# Side-chain swaps in a nanobody against a nuclear transport factor 2 family protein

The target was a nuclear transport factor 2 family protein from Actinomycetes.

Target sequence: MSYADLIHRFIDAINDTDAVRRRATIEEILTPDCTYTDPEIAVEGHDALDRAFAALQQRIPPGFRFGLTAPVDAHHHQARFFWRFGDPEAGTPAATGSDVAVFADGRIRHLYAFFDAANS

Starting nanobody, numbered sequentially along its chain: QVQLQESGGGLVQPGGSLRLSCAASGFTFNIENMYWVRQAPEKGLEWVSTIRIDSGATYYKDSVKGRFTVSRDNAKNTLYLQMNSLKPEDAAQYYCAAVEVIGLIITYYRGQGTQVTVSS

The two are predicted to dock like this:
Amino acid sequence: MSYADLIHRFIDAINDTDAVRRRATIEEILTPDCTYTDPEIAVEGHDALDRAFAALQQRIPPGFRFGLTAPVDAHHHQARFFWRFGDPEAGTPAATGSDVAVFADGRIRHLYAFFDAANS
Amino acid sequence: QVQLQESGGGLVQPGGSLRLSCAASGFTFNIENMYWVRQAPEKGLEWVSTIRIDSGATYYKDSVKGRFTVSRDNAKNTLYLQMNSLKPEDAAQYYCAAVEVIGLIITYYRGQGTQVTVSS
């Protein structure tokens, strides 16, 4: 599975409302010692990440989702990707941002997320 | 804390006009858009219009383009929806809404709504 494929699967997981499928994807694509860090939260491991995604899904308005806005930019054992969050039908996203991912053992090990201010 | 309160609904004949208002307060820089959404009986929540807070850019569902106009006053406390050439299919509970995004912490704010009824 390419690094780009891992990132696409990560976006699928964050959007996935099926708890069993989401957990299986997390375990497949992220290392057991994975970390995720954004402006508000920092979590470590599959359990904590899955709980963060589950909590997120309880708060997302109907029709809102994350999506990649450009091809994944990967080299060596890292990647940068750009995303939007919002209702695709609503004409403009509610948020945009970018992440850096670090890979180990064919999986995502670290994710560092940055959210754009006043941007869309 | 964000508070939203809609007003201006009522009974109107087909072809008539109404102006909805939304009193808004407590916004942070993590809210980029305001939305009008509506819900008719036995239907899900339907997006109607978006306005960007920073630029004032507007977006409309195709079925209301040219008939509805979303705007904000310069004091940025009130959102409006001018509805012209109203049709029976426009009858619904109308809500103004906002989405706050702080990392993966997403909060959907919606008022109690105001009813628009279109009948002869």
């Amino acid at each position: 599975m390419s690094y780009a494929d891992l990132i696409h699967r990560f976006i699928d997981a964050i959007n996935d409302t099926d708890a069993v499928r989401r957990r299986a994807t997390i375990e497949e694509i992220l290392t057991p010692d994975c970390t995720y860090t954004d402006p508000e939260i920092a979590v470590e491991g599959h359990d904590a990440l899955d709980r963060a995604f589950a909590a997120l899904q309880q708060r997302i308005p109907p029709g809102f989702r994350f999506g990649l806005t450009a091809p994944v930019d990967a080299h060596h054992h890292q990647a940068r990707f750009f995303w939007r969050f919002g209702d695709p039908e609503a004409g403009t996203p509610a948020a945009t941002g970018s992440d850096v991912a670090v890979f180990a053992d064919g999986r995502i090990r670290h994710l560092y997320a940055f959210f754009d201010a006043a941007n869309s | 804390q964000v508070q939203l309160q809609e007003s201006g609904g009522g009974l109107v004949q087909p072809g008539g006009s109404l102006r909805l208002s939304c009193a808004a307060s407590g916004f942070t820089f993590n809210i980029e858009n305001m939305y009008w959404v509506r819900q008719a009986p036995e239907k899900g929540l339907e997006w109607v219009s978006t306005i960007r807070i920073d630029s004032g850019a507007t977006y409309y569902k195709d079925s209301v383009k040219g008939r509805f106009t979303v705007s904000r006053d310069n004091a940025k406390n009130t959102l409006y929806l001018q509805m012209n050439s109203l049709k029976p299919e426009d009858a619904a509970q109308y809500y103004c809404a906002a989405v706050e995004v702080i990392g993966l912490i997403i909060t959907y704010y919606r008022g109690q709504g105001t009813q628009v009824t279109v009948s002869s």

Every structure and effect on binding described here was predicted by computation rather than measured.

## E32R

The CDR1 swap E32R was predicted to be harmless, though no improvement. The binder's Glu32 had rested against target Ala118; arginine kept that contact and added a hydrogen bond to the backbone of target Ala117. Either charge seemed acceptable in this setting, and the starting design was retained.

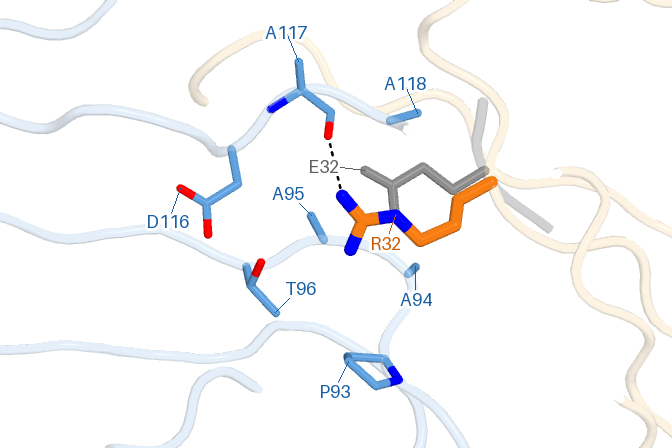
E32R, with the old side chain in gray, the new one in orange, and target residues including Ala117 and Ala118 in blue. In every panel, a dashed line is a polar contact in that particular model; some don't hold up in repeat predictions, and the text doesn't count them.

## T50I, Y59S and I105Q

Predicted affinity decreased sharply with T50I, Y59S and I105Q. In CDR2, isoleucine lacked the hydroxyl through which Thr50 had bonded to the backbone of target Ala90, and serine could not reproduce the packing of Tyr59 on target Gly91 and Thr92. Binder Arg52 also lost its hydrogen bond to Thr92. Since Gln105 in CDR3 still met target Glu40, the CDR2 losses seemed the likelier cause, although no swap was tested alone.

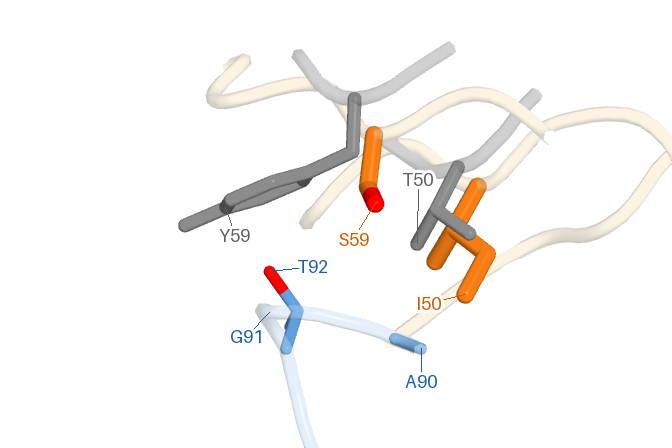
Y59S and T50I beside target Ala90, Gly91 and Thr92.

## R52Y and V99S

The pair R52Y and V99S was strongly disfavored by the calculation. Arg52 in CDR2 had hydrogen-bonded to target Thr92, while Val99 in CDR3 had lain against target Phe64 and Ala94. The variant could not be placed reliably on the target. Losing either a flexible hydrogen-bond donor or a nonpolar contact might have been responsible.

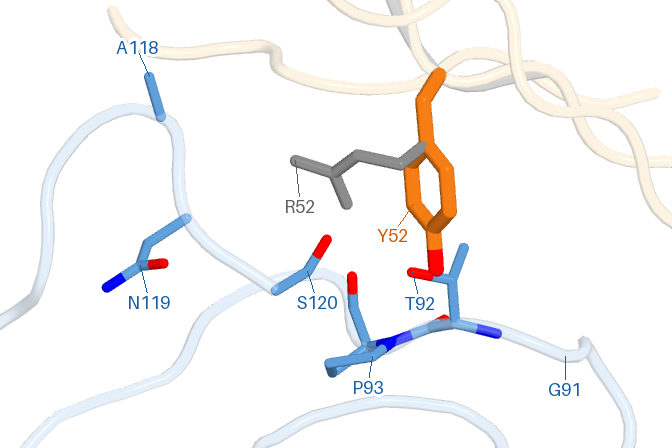
R52Y laid onto the earlier design's pose, near target Gly91, Thr92 and Pro93.

## E32V, R52D and Y59L

The design carrying E32V, R52D and Y59L scored far below the starting nanobody. The swaps replaced side chains that had touched target Ala118, Thr92 and Gly91, and no trustworthy binding geometry emerged. Aspartate, short and negative, was plausibly a poor substitute for arginine, but its effect could not be separated from the others.

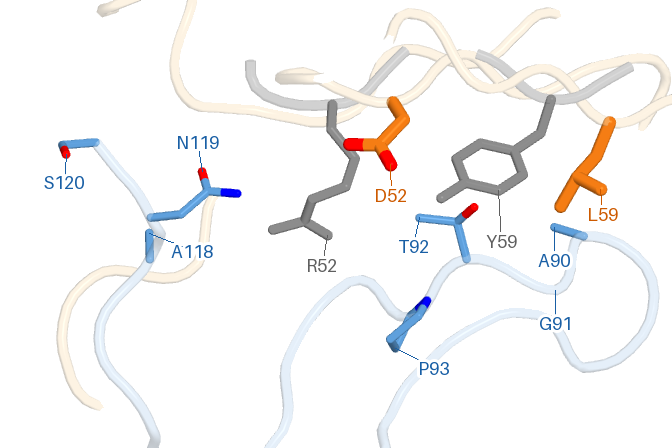
Y59L and R52D with target residues including Gly91, Thr92 and Pro93.

## V101L and L104W

Together, the CDR3 swaps V101L and L104W were computed to be highly unfavorable. Binder Val101 had packed against target Phe85, Ala95 and Phe115, and binder Leu104 had nestled among target Ile14, Tyr36, Ile41 and Phe53. Larger side chains may have overfilled these hydrophobic sites, though the modelled complex was too uncertain to show it.

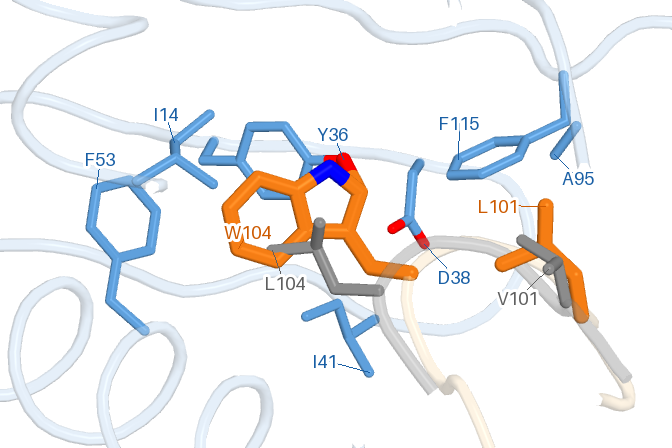
L104W and V101L among target residues including Tyr36, Ile41, Phe53 and Phe115.

## N33W, Y59S and I105W

Combining N33W, Y59S and I105W was predicted to be very harmful. Asn33 in CDR1 had hydrogen-bonded to the backbone of target Pro93, binder Tyr59 had covered target Gly91 and Thr92, and binder Ile105 had leaned on target Glu40. The new contacts could not be assigned. Tryptophan's bulk and the missing tyrosine ring were both possible causes.

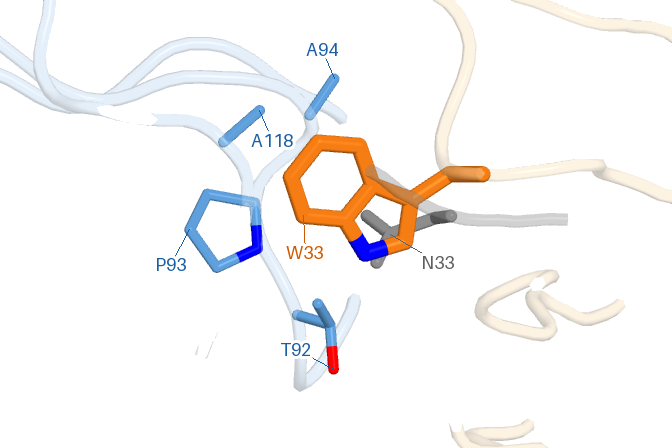
N33W near target Thr92, Pro93, Ala94 and Ala118.

## N33S, D54N and I105L

With N33S, D54N and I105L, predicted affinity increased, and this became the best design so far. Binder Leu105 kept the contact with target Glu40 and also reached Arg59, while its neighbor Ile106 gained target Ile60. Binder Ser33 gave up the hydrogen bond to target Pro93, and Asn54 in CDR2 only grazed target Ala118, where aspartate had made no lasting contact. Better CDR3 packing or removal of a negative charge could have explained the gain; all three swaps were carried forward.

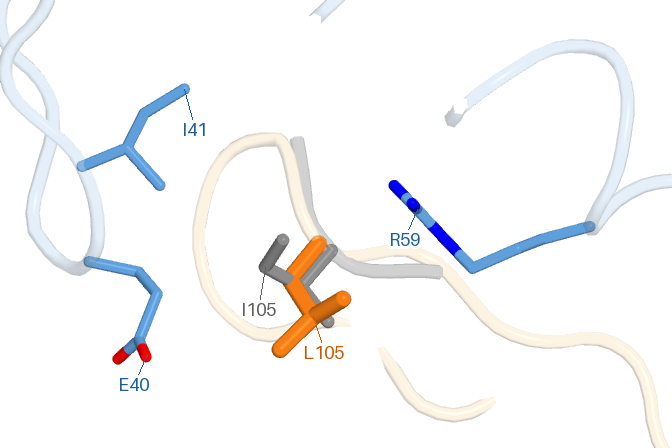
I105L beside target Glu40, Ile41 and Arg59.

## R52E and L105R

The design with R52E and L105R scored below the best design so far. Binder Arg52, by now bonded to the backbone of target Pro93, gave way to a glutamate that bonded to target Thr92. Binder Arg105 formed a salt bridge with target Glu40 but no longer packed against Arg59, and the adjacent Leu104 lost target Ile14 and Phe66. The new polar contacts apparently did not repay those losses.

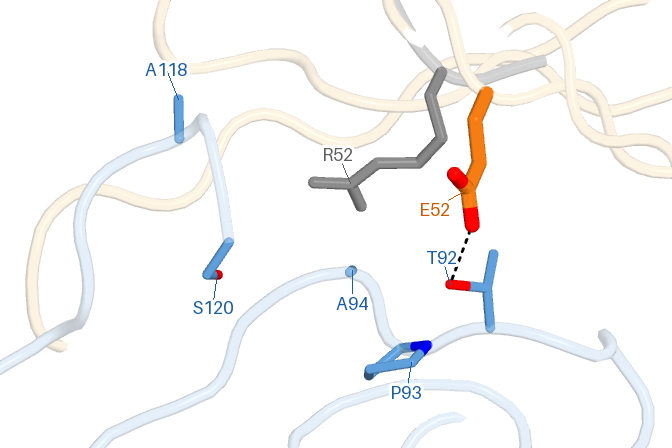
R52E with target residues including Thr92 and Pro93.

## E32R alongside Ser33, Asn54 and Leu105

Made on the best design so far, E32R caused a large decrease in predicted affinity. Here binder Glu32 had both packed against target Ala118 and hydrogen-bonded to its backbone, and the arginine variant found no dependable placement. The same swap had earlier been tolerated, so Glu32 perhaps mattered more once the neighboring Asn33 and its hydrogen bond were gone.

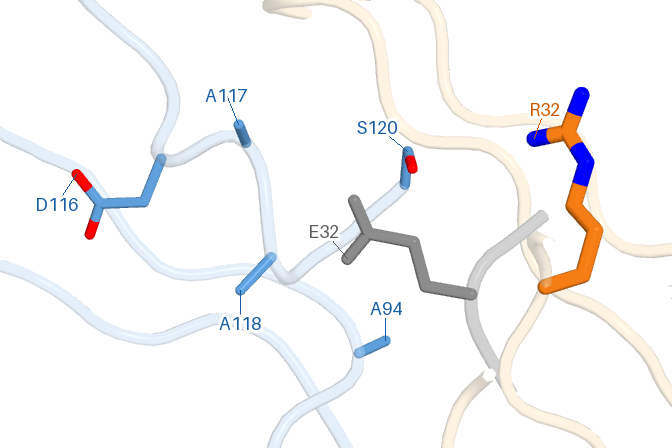
E32R near target Asp116, Ala117 and Ala118.

## E32F

The calculation strongly disfavored E32F. Phenylalanine made no persistent target contact, forfeiting both the packing and the hydrogen bond at target Ala118. Binder Thr50 also lost its bond to target Ala90, while CDR3 gained some contacts and lost others. Together with the arginine result, this suggested that glutamate's own interactions were useful in this background.

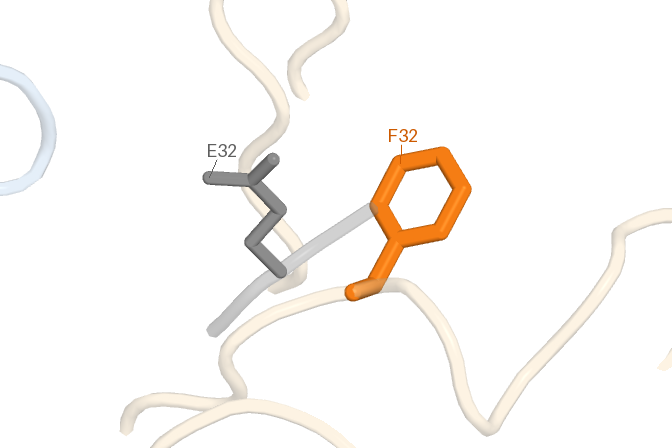
E32F, with the old binder laid onto the new pose and no target residue close enough to be drawn.

## I102R

The CDR3 swap I102R was predicted to be helpful. Isoleucine had simply rested against target Glu40, whereas arginine preserved the packing and added a salt bridge. Its long aliphatic stem and positive tip probably suited this acidic partner better than a purely nonpolar group. Arg102 was carried forward in the best design so far.

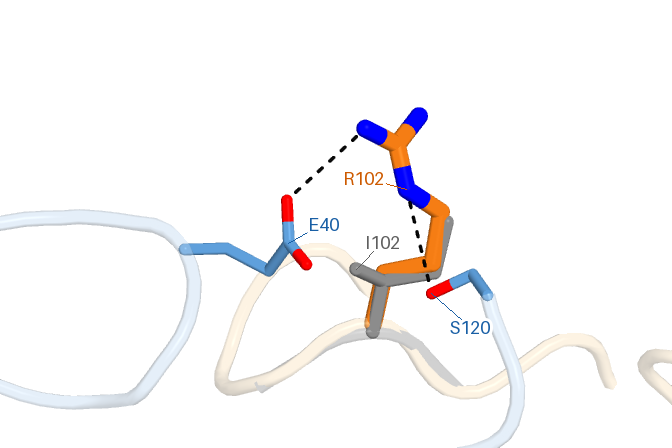
I102R with target Glu40 and Ser120.

## T50F, V99R and G103Y

Introducing T50F, V99R and G103Y was computed to be very unfavorable. Each put a large side chain in place of a small binder residue: Thr50 at target Ala90 and Thr92, Val99 at target Phe64 and Ala94, and Gly103 skimming target Asp38 to Glu40 and Phe115. Crowding was a reasonable explanation, but there was no reliable model of the complex to confirm it.

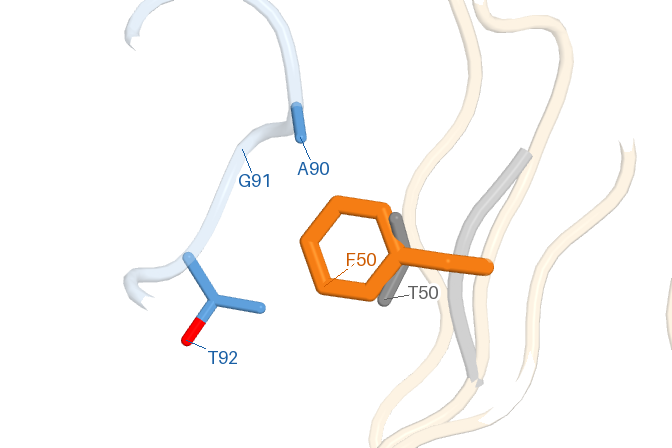
T50F laid onto the earlier design's pose, beside target Ala90, Gly91 and Thr92.

## L105I

The reversion L105I left predicted affinity about unchanged. Binder Leu105 had touched target Glu40 and Ile41, and isoleucine retained only Ile41. With Arg102 present, either isomer seemed adequate, which cautioned against crediting leucine alone for the earlier gain. Leucine was kept.

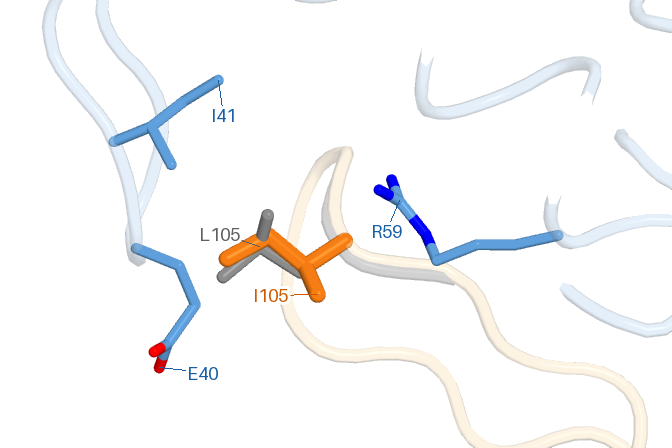
L105I beside target Glu40, Ile41 and Arg59.

## S33N and N54S

The pair S33N and N54S was favored by the calculation and entered the best design so far. Binder Asn33 recovered its hydrogen bond to the backbone of target Pro93, which the shorter serine had not made, and binder Tyr35 again met target Phe64. Binder Ser54 merely brushed target Asn119, replacing an asparagine with no stable contact. The restored bond was the more evident explanation, although neither swap was isolated.

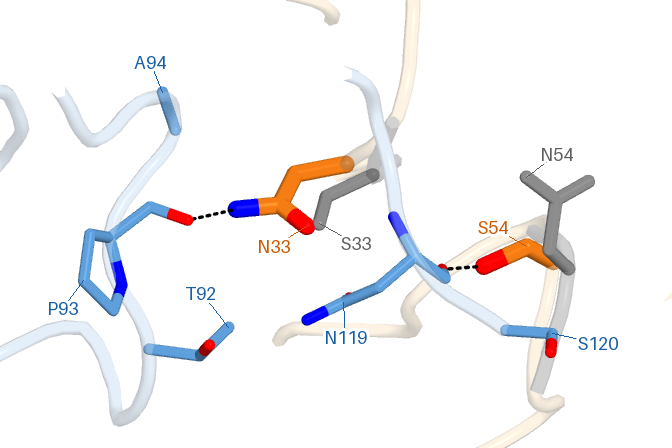
S33N and N54S with target residues including Thr92, Pro93 and Asn119.

## A57T

The CDR2 swap A57T scored about level with the best design so far. Neither alanine nor threonine engaged the target consistently, so the added hydroxyl and methyl groups presumably had little to act on. Alanine stayed.

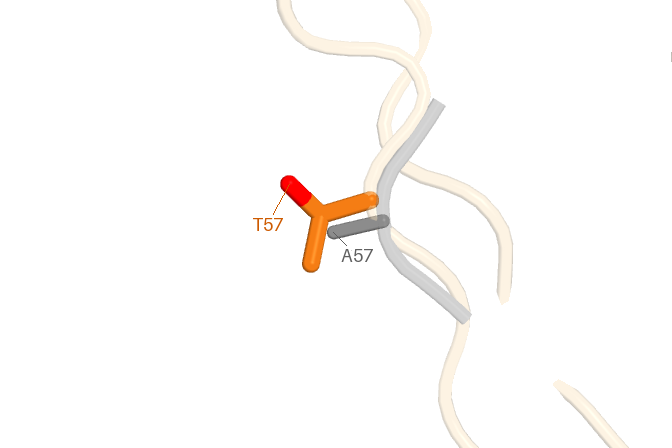
A57T, with no target residue near enough to be drawn.

## S54A and Y59E

Predicted affinity decreased greatly with S54A and Y59E. Binder Glu59 still touched target Gly91 and hydrogen-bonded to the backbone and side chain of Thr92, but lost tyrosine's packing on that residue. Binder Ala54 made no lasting contact, Asn33 lost its bond to target Pro93, and binder Tyr35 parted from target Phe64 and Ala90. As Ser54 had contributed little contact, the missing ring was the likelier cause, though this remained an inference.

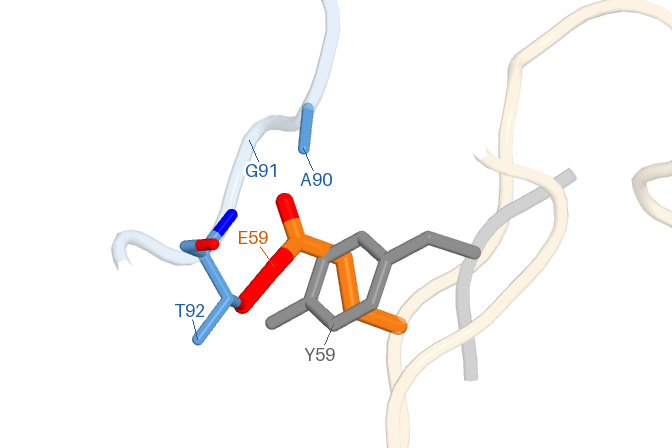
Y59E beside target Ala90, Gly91 and Thr92.

## The resulting design and the target's preferences

The best design overall came from the S33N and N54S step. It differed from the start by D54S, I102R and I105L, scored far above it, and had a confidently predicted interface.

Final sequence: QVQLQESGGGLVQPGGSLRLSCAASGFTFNIENMYWVRQAPEKGLEWVSTIRISSGATYYKDSVKGRFTVSRDNAKNTLYLQMNSLKPEDAAQYYCAAVEVRGLLITYYRGQGTQVTVSS

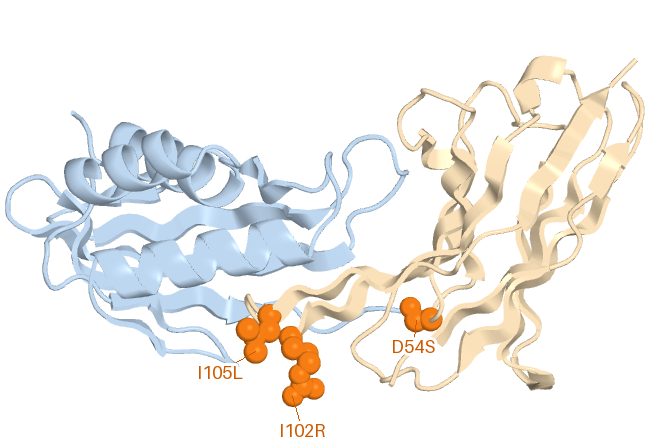
The whole final complex, with the target in pale blue, the binder in pale orange, and the side chains changed by D54S, I102R and I105L as orange spheres.

The predictions favored a largely hydrophobic CDR3 with moderately sized side chains. Binder Leu104 sat among target Tyr36, Ile41, Phe53, Leu56 and Phe66, and binder Ile106 against target Leu56, Ile60 and Phe85, supported by the binder's Val99, Val101 and Tyr108. Beside target Glu40, arginine at binder position 102 gave the only gain traced to a single swap, while leucine or isoleucine served at 105.

Along the target loop from Glu89 to Pro93, the predictions favored aromatic packing from binder Tyr35, Trp47 and Tyr59, with hydrogen bonds from Asn33, Thr50 and Arg52. Glutamate was the safest choice at binder position 32, and the higher-scoring designs had a neutral polar residue at 54. The calculation disfavored designs that enlarged binder positions 33, 50, 99, 101, 103 or 104 beyond their final residues, or replaced Arg52 or Tyr59, although these warnings all rested on combined swaps. New hydrogen bonds or salt bridges did not by themselves ensure higher predicted affinity, particularly where established contacts were lost.